# Side-chain replacements in a nanobody against an oomycete BolA-like protein

The target was a BolA-like protein from Oomycota, possibly a single domain of it: MIITPTYLERKLAKTLGAYHVEAVDWSDGCKCRYSLLVVHDGFEGQGLLERHQSVYGYLREELVQIHALQLKTWTREQYLNKAKLLETSAQSTIEH

The starting binder was a nanobody (VHH) of 120 residues: QVQLVESGGALVQPGGSLRLSCAASGRISSFPLMRWYRQAPGKEREWVAYIWIFLDITLYEDSVKGRFTISRDDARNTVYLQMNSLKPEDTAVYYCAANRGRSSSDAAYWGQGTQVTVSS

Predicted starting complex, target first:
Amino acid sequence: MIITPTYLERKLAKTLGAYHVEAVDWSDGCKCRYSLLVVHDGFEGQGLLERHQSVYGYLREELVQIHALQLKTWTREQYLNKAKLLETSAQSTIEH
Amino acid sequence: QVQLVESGGALVQPGGSLRLSCAASGRISSFPLMRWYRQAPGKEREWVAYIWIFLDITLYEDSVKGRFTISRDDARNTVYLQMNSLKPEDTAVYYCAANRGRSSSDAAYWGQGTQVTVSS
Repeated sequence: MIITPTYLERKLAKTLGAYHVEAVDWSDGCKCRYSLLVVHDGFEGQGLLERHQSVYGYLREELVQIHALQLKTWTREQYLNKAKLLETSAQSTIEH
Repeated sequence: QVQLVESGGALVQPGGSLRLSCAASGRISSFPLMRWYRQAPGKEREWVAYIWIFLDITLYEDSVKGRFTISRDDARNTVYLQMNSLKPEDTAVYYCAANRGRSSSDAAYWGQGTQVTVSS
């Protein structure tokens, strides 16, 4: 199978029903090193281990090929708060 | 078009420190990834450090972990590489790169490089 950032984003959006998924491939040609943000309302009330195990469960086939996965599992509130802070700290050419 | 300009390369003794800067002509927050690479004479270019801007996640090549730190200053549109405990094998031209895409294989903007030489 061919793993790409778009492939991972689509799979988790469909299977987990995630609010937002953002993947980055930082491998140098091997397509085996990814960073992954999964934003899902179902993570509310779950500890970090439960959240990660849930995501790993949907990615069992892909994890055969992925040698390094950095995973962040956020609630919608955590994501929106972080996105707001980043927009506030950055300058924009059209910030009028 | 985004221009990247590296600076801070120098000749240093083993055990020394340097801080490299990568100044961008555009906003660094508009790139998913910014990175440092290095290329020693006669060797292939190798990655050194990545930063995923949105998540503030930093990643390092094994030989530089604990010695190098990548960081950013959004107000100055600059990414830094703090290099401590430098070794002769760190001798290389260091390049800054910024990707528009979310894959390291996507097209990137590159600086012209800055020379770091570690020699006794």

The modelled site spanned strands, loops and helices of the target. The strands contributed E22 to D25, R33, S35 to L37, Q70, K72 and W74, and a loop added W26, S27 and D28. Helices supplied P5, T6 and E9 near the N terminus, and several residues between Y79 and I94 near the C terminus.

None of these binders was made or assayed, and all structures and binding effects are predictions. Numbering runs sequentially along each chain and follows no antibody scheme. Each variant was built on the best design so far, called the reference, and compared with it.

## CDR2 and the target strands

The first variant, W52→I in the binder's CDR2, was predicted to boost binding. The starting design could not be placed reliably on the target, whereas this one adopted a defined pose with I52 against target V24. A compact, branched hydrocarbon is a natural partner for valine and may have been easier to accommodate than an indole ring. This variant became the reference.

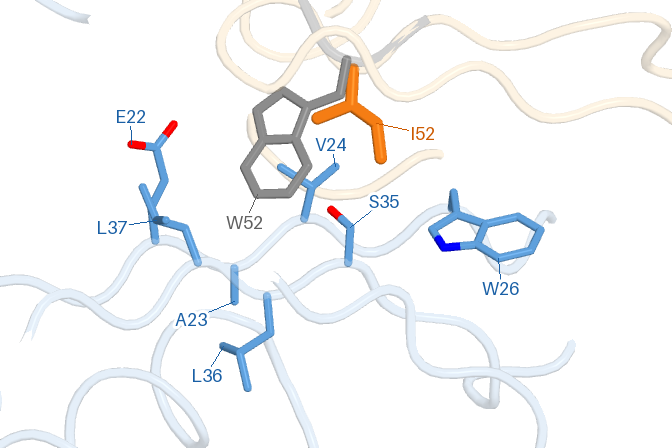
W52→I, with the old side chain in gray, the new one in orange and target residues, including V24, W26 and S35, in blue. In every panel, a dashed line is a polar contact in that particular model; the discussion ignores those that don't recur across predictions.

I52→Y was computed to be strongly unfavorable. The reference had I52 resting on target V24, but with tyrosine no dependable pose emerged. Together with the tryptophan result, this suggested that large aromatic rings suited the position poorly.

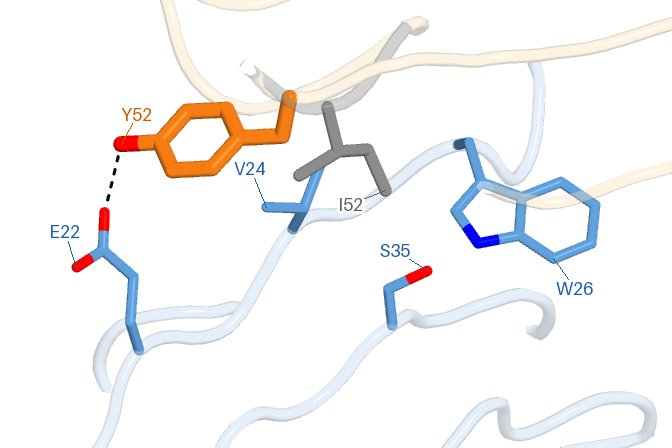
I52→Y beside target E22, V24, W26 and S35.

The double replacement I52→N/I57→D was inferior by the score. These CDR2 isoleucines had packed on the target, I52 against V24 and I57 against Q70 and K72, and without them the binding mode was uncertain. An aspartate near a lysine may look attractive, but polar groups are costly to remove from water, and the loss of nonpolar packing may have outweighed any attraction.

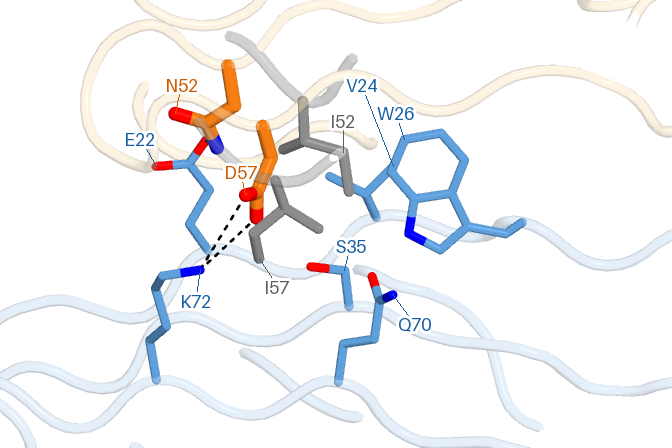
I52→N/I57→D among target residues including V24, Q70 and K72.

R27→I/Y50→W was predicted to destabilize the complex severely. In the reference, R27 of CDR1 touched target A90, while Y50 of CDR2 lay against target W26 and hydrogen-bonded to D28. The variant had no reliable pose. Tryptophan is bulkier than tyrosine and lacks its hydroxyl, which offered one explanation, although the CDR1 replacement could also have contributed.

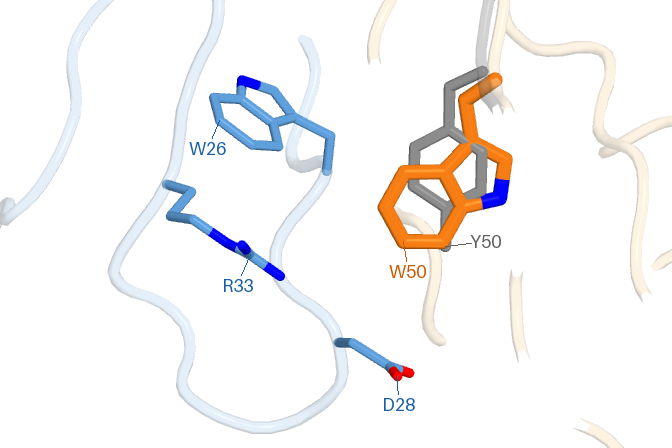
Y50→W near target W26, D28 and R33.

I52→Q/S104→P was far inferior by the score, and its position on the target was unresolved. Binder I52 had met target V24, and S104 in CDR3 had packed on target W26, bonded to the backbone of D28 and shared a backbone-to-backbone hydrogen bond with D25. Proline has no amide hydrogen and restricts the chain, so it may have disrupted that pairing while glutamine made position 52 polar.

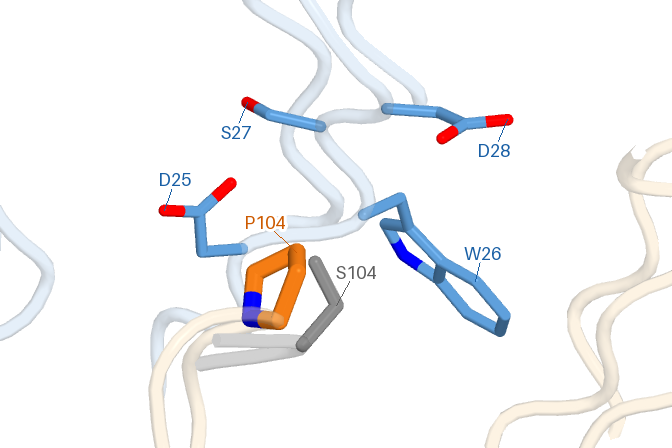
S104→P alongside target D25, W26, S27 and D28.

R27→E/I52→V was predicted to diminish binding. The earlier contacts, binder R27 with target A90 and binder I52 with target V24, gave way to an uncertain pose. Valine is one carbon smaller than isoleucine and might have reached its partner less well, but its effect could not be separated from the charge reversal in CDR1.

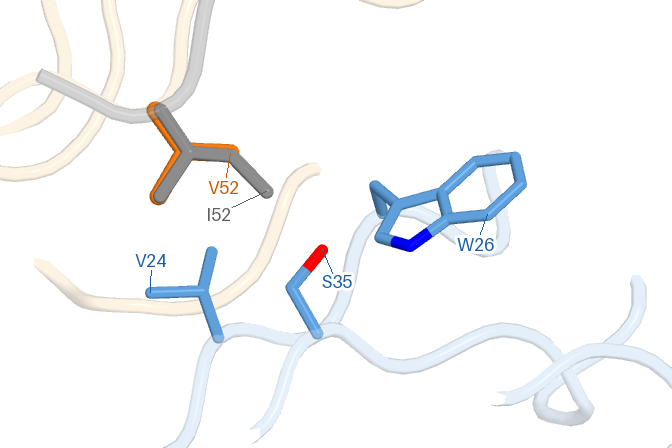
I52→V with target V24, W26 and S35.

F54→E/I57→D was computed to be unfavorable. F54 in CDR2 had nestled among target L37, W74, Y79, K82, A83 and L86, where strand and helix residues form a largely hydrophobic patch, and binder I57 had leaned on target Q70 and K72. No trustworthy pose remained, plausibly because carboxylates were poor substitutes for nonpolar side chains on these surfaces.

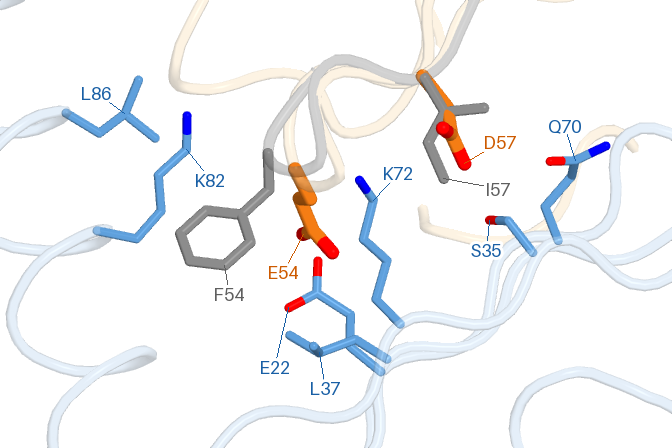
F54→E/I57→D laid onto the reference pose, with target L37, Q70, K72, K82 and L86.

## CDR3 and the region around target D25

R102→F/S103→N was predicted to diminish binding sharply. Binder R102 had formed a salt bridge with target E9, packed on P5 and V24, and paired its backbone with that of D25. Its neighbor S103 had touched and hydrogen-bonded to target D25. The variant could not be positioned with confidence. Phenylalanine offers packing surface but no charge, so losing the salt bridge was one likely cost.

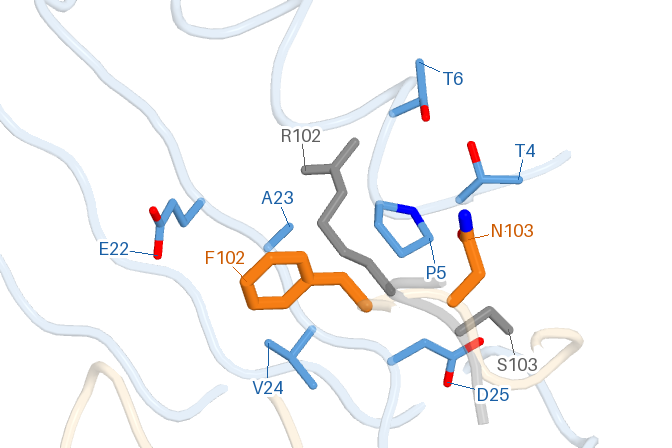
R102→F/S103→N near target P5, T6, V24 and D25.

R102→W/S104→L was computed to be highly unfavorable and left the pose undefined. It removed both the charge that had paired with target E9 and the serine that had bonded to the backbone of target D28. Both new side chains were larger, so crowding of the backbone pairing at target D25 was also possible.

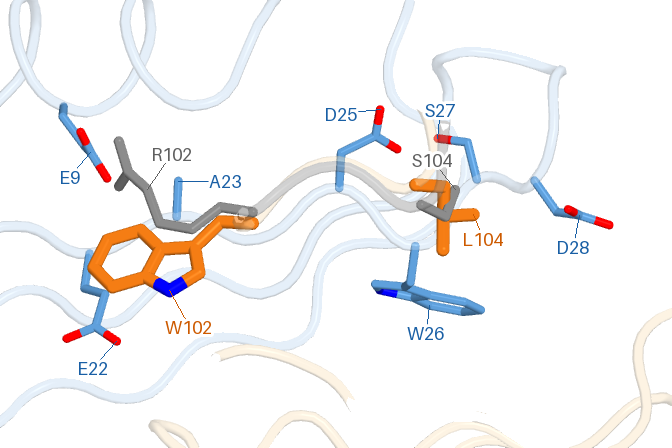
R102→W/S104→L superimposed on the reference pose, with target E9, D25, W26 and D28.

By the score, I57→Y/R102→V was greatly inferior. Binder I57 had packed on target Q70 and K72, and R102 had reached target P5, E9 and V24, but the variant yielded no clear arrangement. Valine has neither the length nor the charge of arginine, and the tyrosine may have added a steric problem of its own.

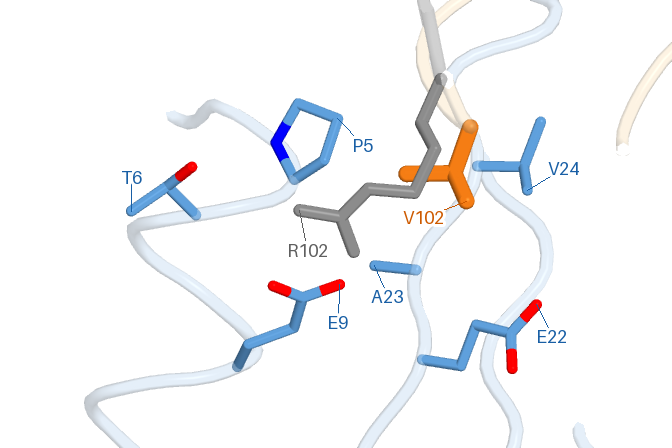
R102→V laid onto the reference pose, near target P5, T6, E9 and V24.

L59→F/S103→R was predicted to destabilize the complex markedly. L59 in CDR2 had contacted target W26 and Q70, and S103 had hydrogen-bonded to target D25. Arginine could in principle pair with that aspartate, yet no convincing pose was obtained. Either enlarged side chain may have exceeded the room available.

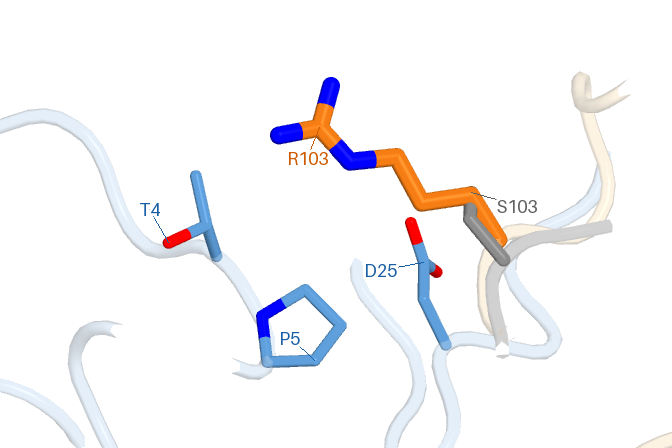
S103→R beside target T4, P5 and D25.

R102→W/S105→Q was computed to be very unfavorable, again without a settled pose. Binder S105 had only grazed target K31, so the loss of R102 and its salt bridge to target E9 seemed the likelier cause. Every variant lacking this arginine fared much worse, although each carried a second replacement.

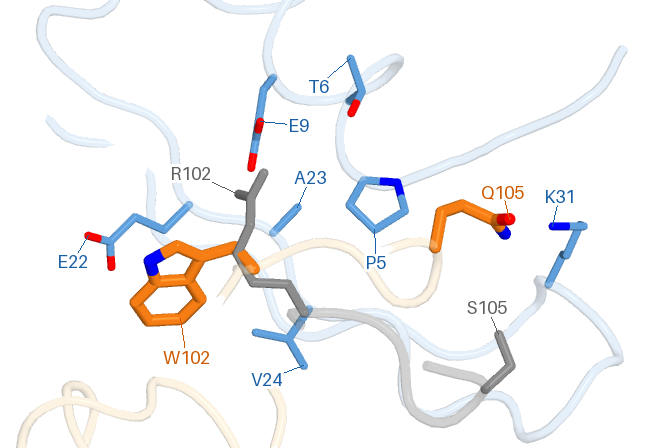
R102→W/S105→Q with target residues including P5, E9, V24 and K31.

## The three CDRs around target E22 to W26

P32→K/S104→V was predicted to stabilize the complex. P32 in CDR1 had made no persistent contact, whereas K32 formed a salt bridge with target E22. In CDR3, V104 retained the backbone pairing with target D25 and the packing on W26, but gave up the bond to the D28 backbone.

Elsewhere, binder W47 took over from Y37 and Y50 in hydrogen-bonding to target D28, and binder R102 gained a hydrogen bond to target T6 while leaving V24. The new charge pair and valine's preference for an extended backbone could both have helped, but neither replacement was examined alone. Both were carried into the new reference.

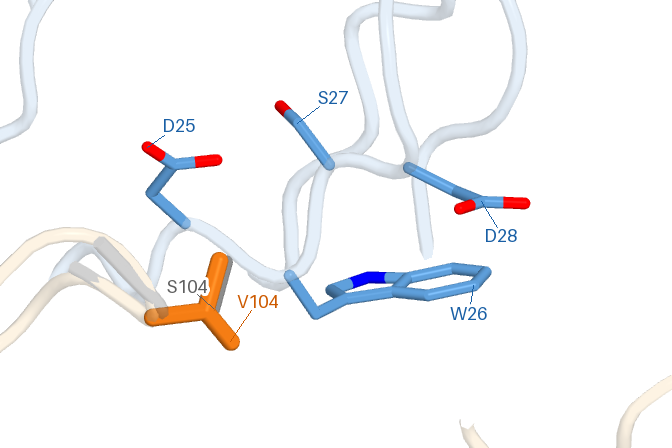
S104→V next to target D25, W26, S27 and D28.

On this background, I52→W was inferior by the score. Where I52 had touched only target V24, tryptophan spread across E22, V24, W26, S35 and L36. Binder L33 and W47 gained packing on target V24 and D28, respectively, but binder R27 lost target A90 and binder L59 lost target Q70. The large ring may have shifted the nanobody, so that broader contact at one position came at a cost elsewhere.

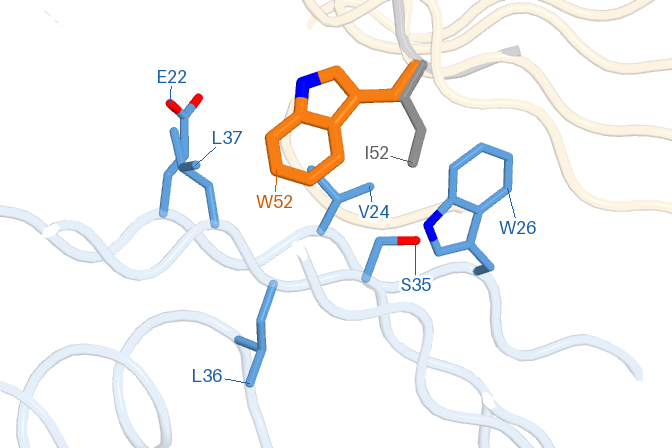
I52→W, with the old binder laid onto the new pose, among target E22, V24, W26, S35 and L36.

L33→I/I52→W was predicted to diminish binding. In CDR1, L33 had lacked a steady partner, while I33 packed on target V24, as did K32. Binder W52 contacted target E22, S35 and L36 in addition to V24, and binder W47 lost its hydrogen bond to target D28. The contacts did not readily explain the outcome, but I33 evidently failed to offset the tryptophan.

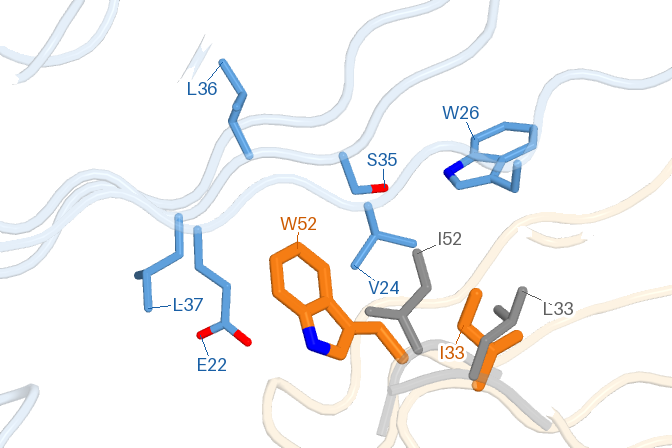
L33→I/I52→W near target E22, V24, S35 and L36.

## Target K72 and the C-terminal helical region

L33→I/L55→A was computed to be strongly favorable. Unlike L33, binder I33 packed on target V24, and K32 joined it there. In CDR2, L55 had lain against target L37, K72 and W74. Alanine kept only the L37 packing, but the backbones of A55 and D56 now hydrogen-bonded to target K72, and binder I57 reached target S35. Hydrogen bonds from binder W47 to target D28 and from binder S103 to target D25 were lost.

A smaller side chain may have let the CDR2 backbone approach the lysine while I33 improved the cover over V24. Neither replacement was isolated, so the gain belonged to the pair, and this variant became the reference.

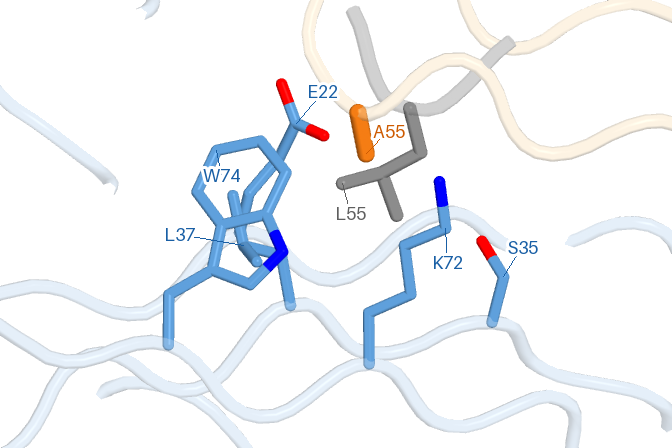
L55→A with target residues including L37, K72 and W74.

R27→K/S103→D was predicted to destabilize the complex greatly. Binder R27 had packed on target A90 and I94, whereas lysine only brushed T93. Binder D103 still packed on target D25, as serine had, and gained a salt bridge with target K31, but it now placed a negative charge close to that of D25. Binder V104 gained contact with target D28, and K32 lost target V24. Charge repulsion, reduced helix contact or both probably outweighed the new salt bridge.

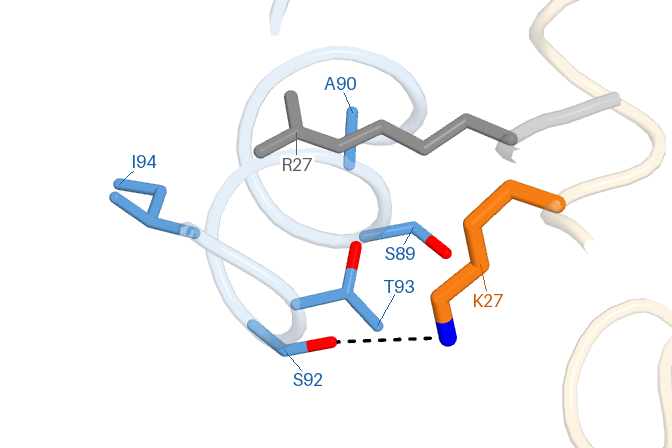
R27→K beside target S89, A90, S92, T93 and I94.

## The interface as a whole

The best design carried P32→K/L33→I/W52→I/L55→A/S104→V. It was far superior to the start by the score, and its interface was predicted with confidence.

Its sequence was: QVQLVESGGALVQPGGSLRLSCAASGRISSFKIMRWYRQAPGKEREWVAYIIIFADITLYEDSVKGRFTISRDDARNTVYLQMNSLKPEDTAVYYCAANRGRSVSDAAYWGQGTQVTVSS

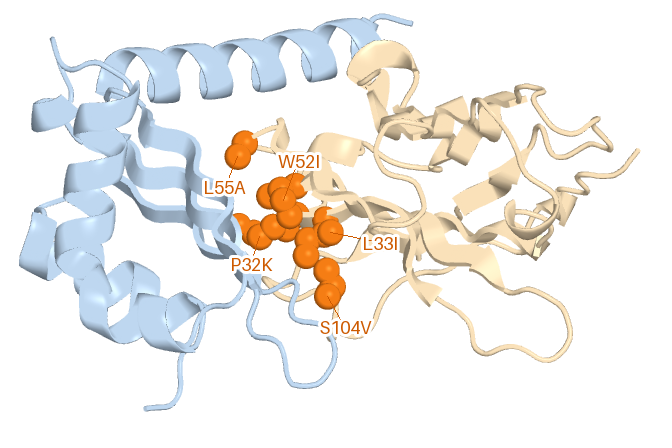
The final complex, with the target in pale blue, the binder in pale orange and the side chains that differ from the start as orange spheres.

The predictions favored medium-sized aliphatic side chains around target V24, with isoleucine at binder positions 33 and 52. Position 52 had the firmest evidence, since single replacements placed isoleucine above both tryptophan and tyrosine. Aromatic rings had their place elsewhere: binder F54 occupied the patch around target L37, W74 and Y79, and binder W47 and Y50 joined L59 and V104 around target W26. Near target K72, the favored design had a small residue at 55, backbone hydrogen bonds from 55 and 56, and nonpolar packing from I57.

The preferred charges were complementary, with binder K32 facing target E22 and binder R102 facing target E9, although framework R72 remained near the like charge of target K82. Binder R27 supplied a long side chain against target A90 and I94. In CDR3, a small, neutral S103 sat between R102 and V104, whose backbones both paired with target D25.

The predictions argued against large rings at 52. More tentatively, because the replacements came in pairs, they also disfavored polar residues at 52, acids at 54, 57 or 103, proline at 104, added bulk at 50, 59 or 103, and the loss of arginine at 27 or 102.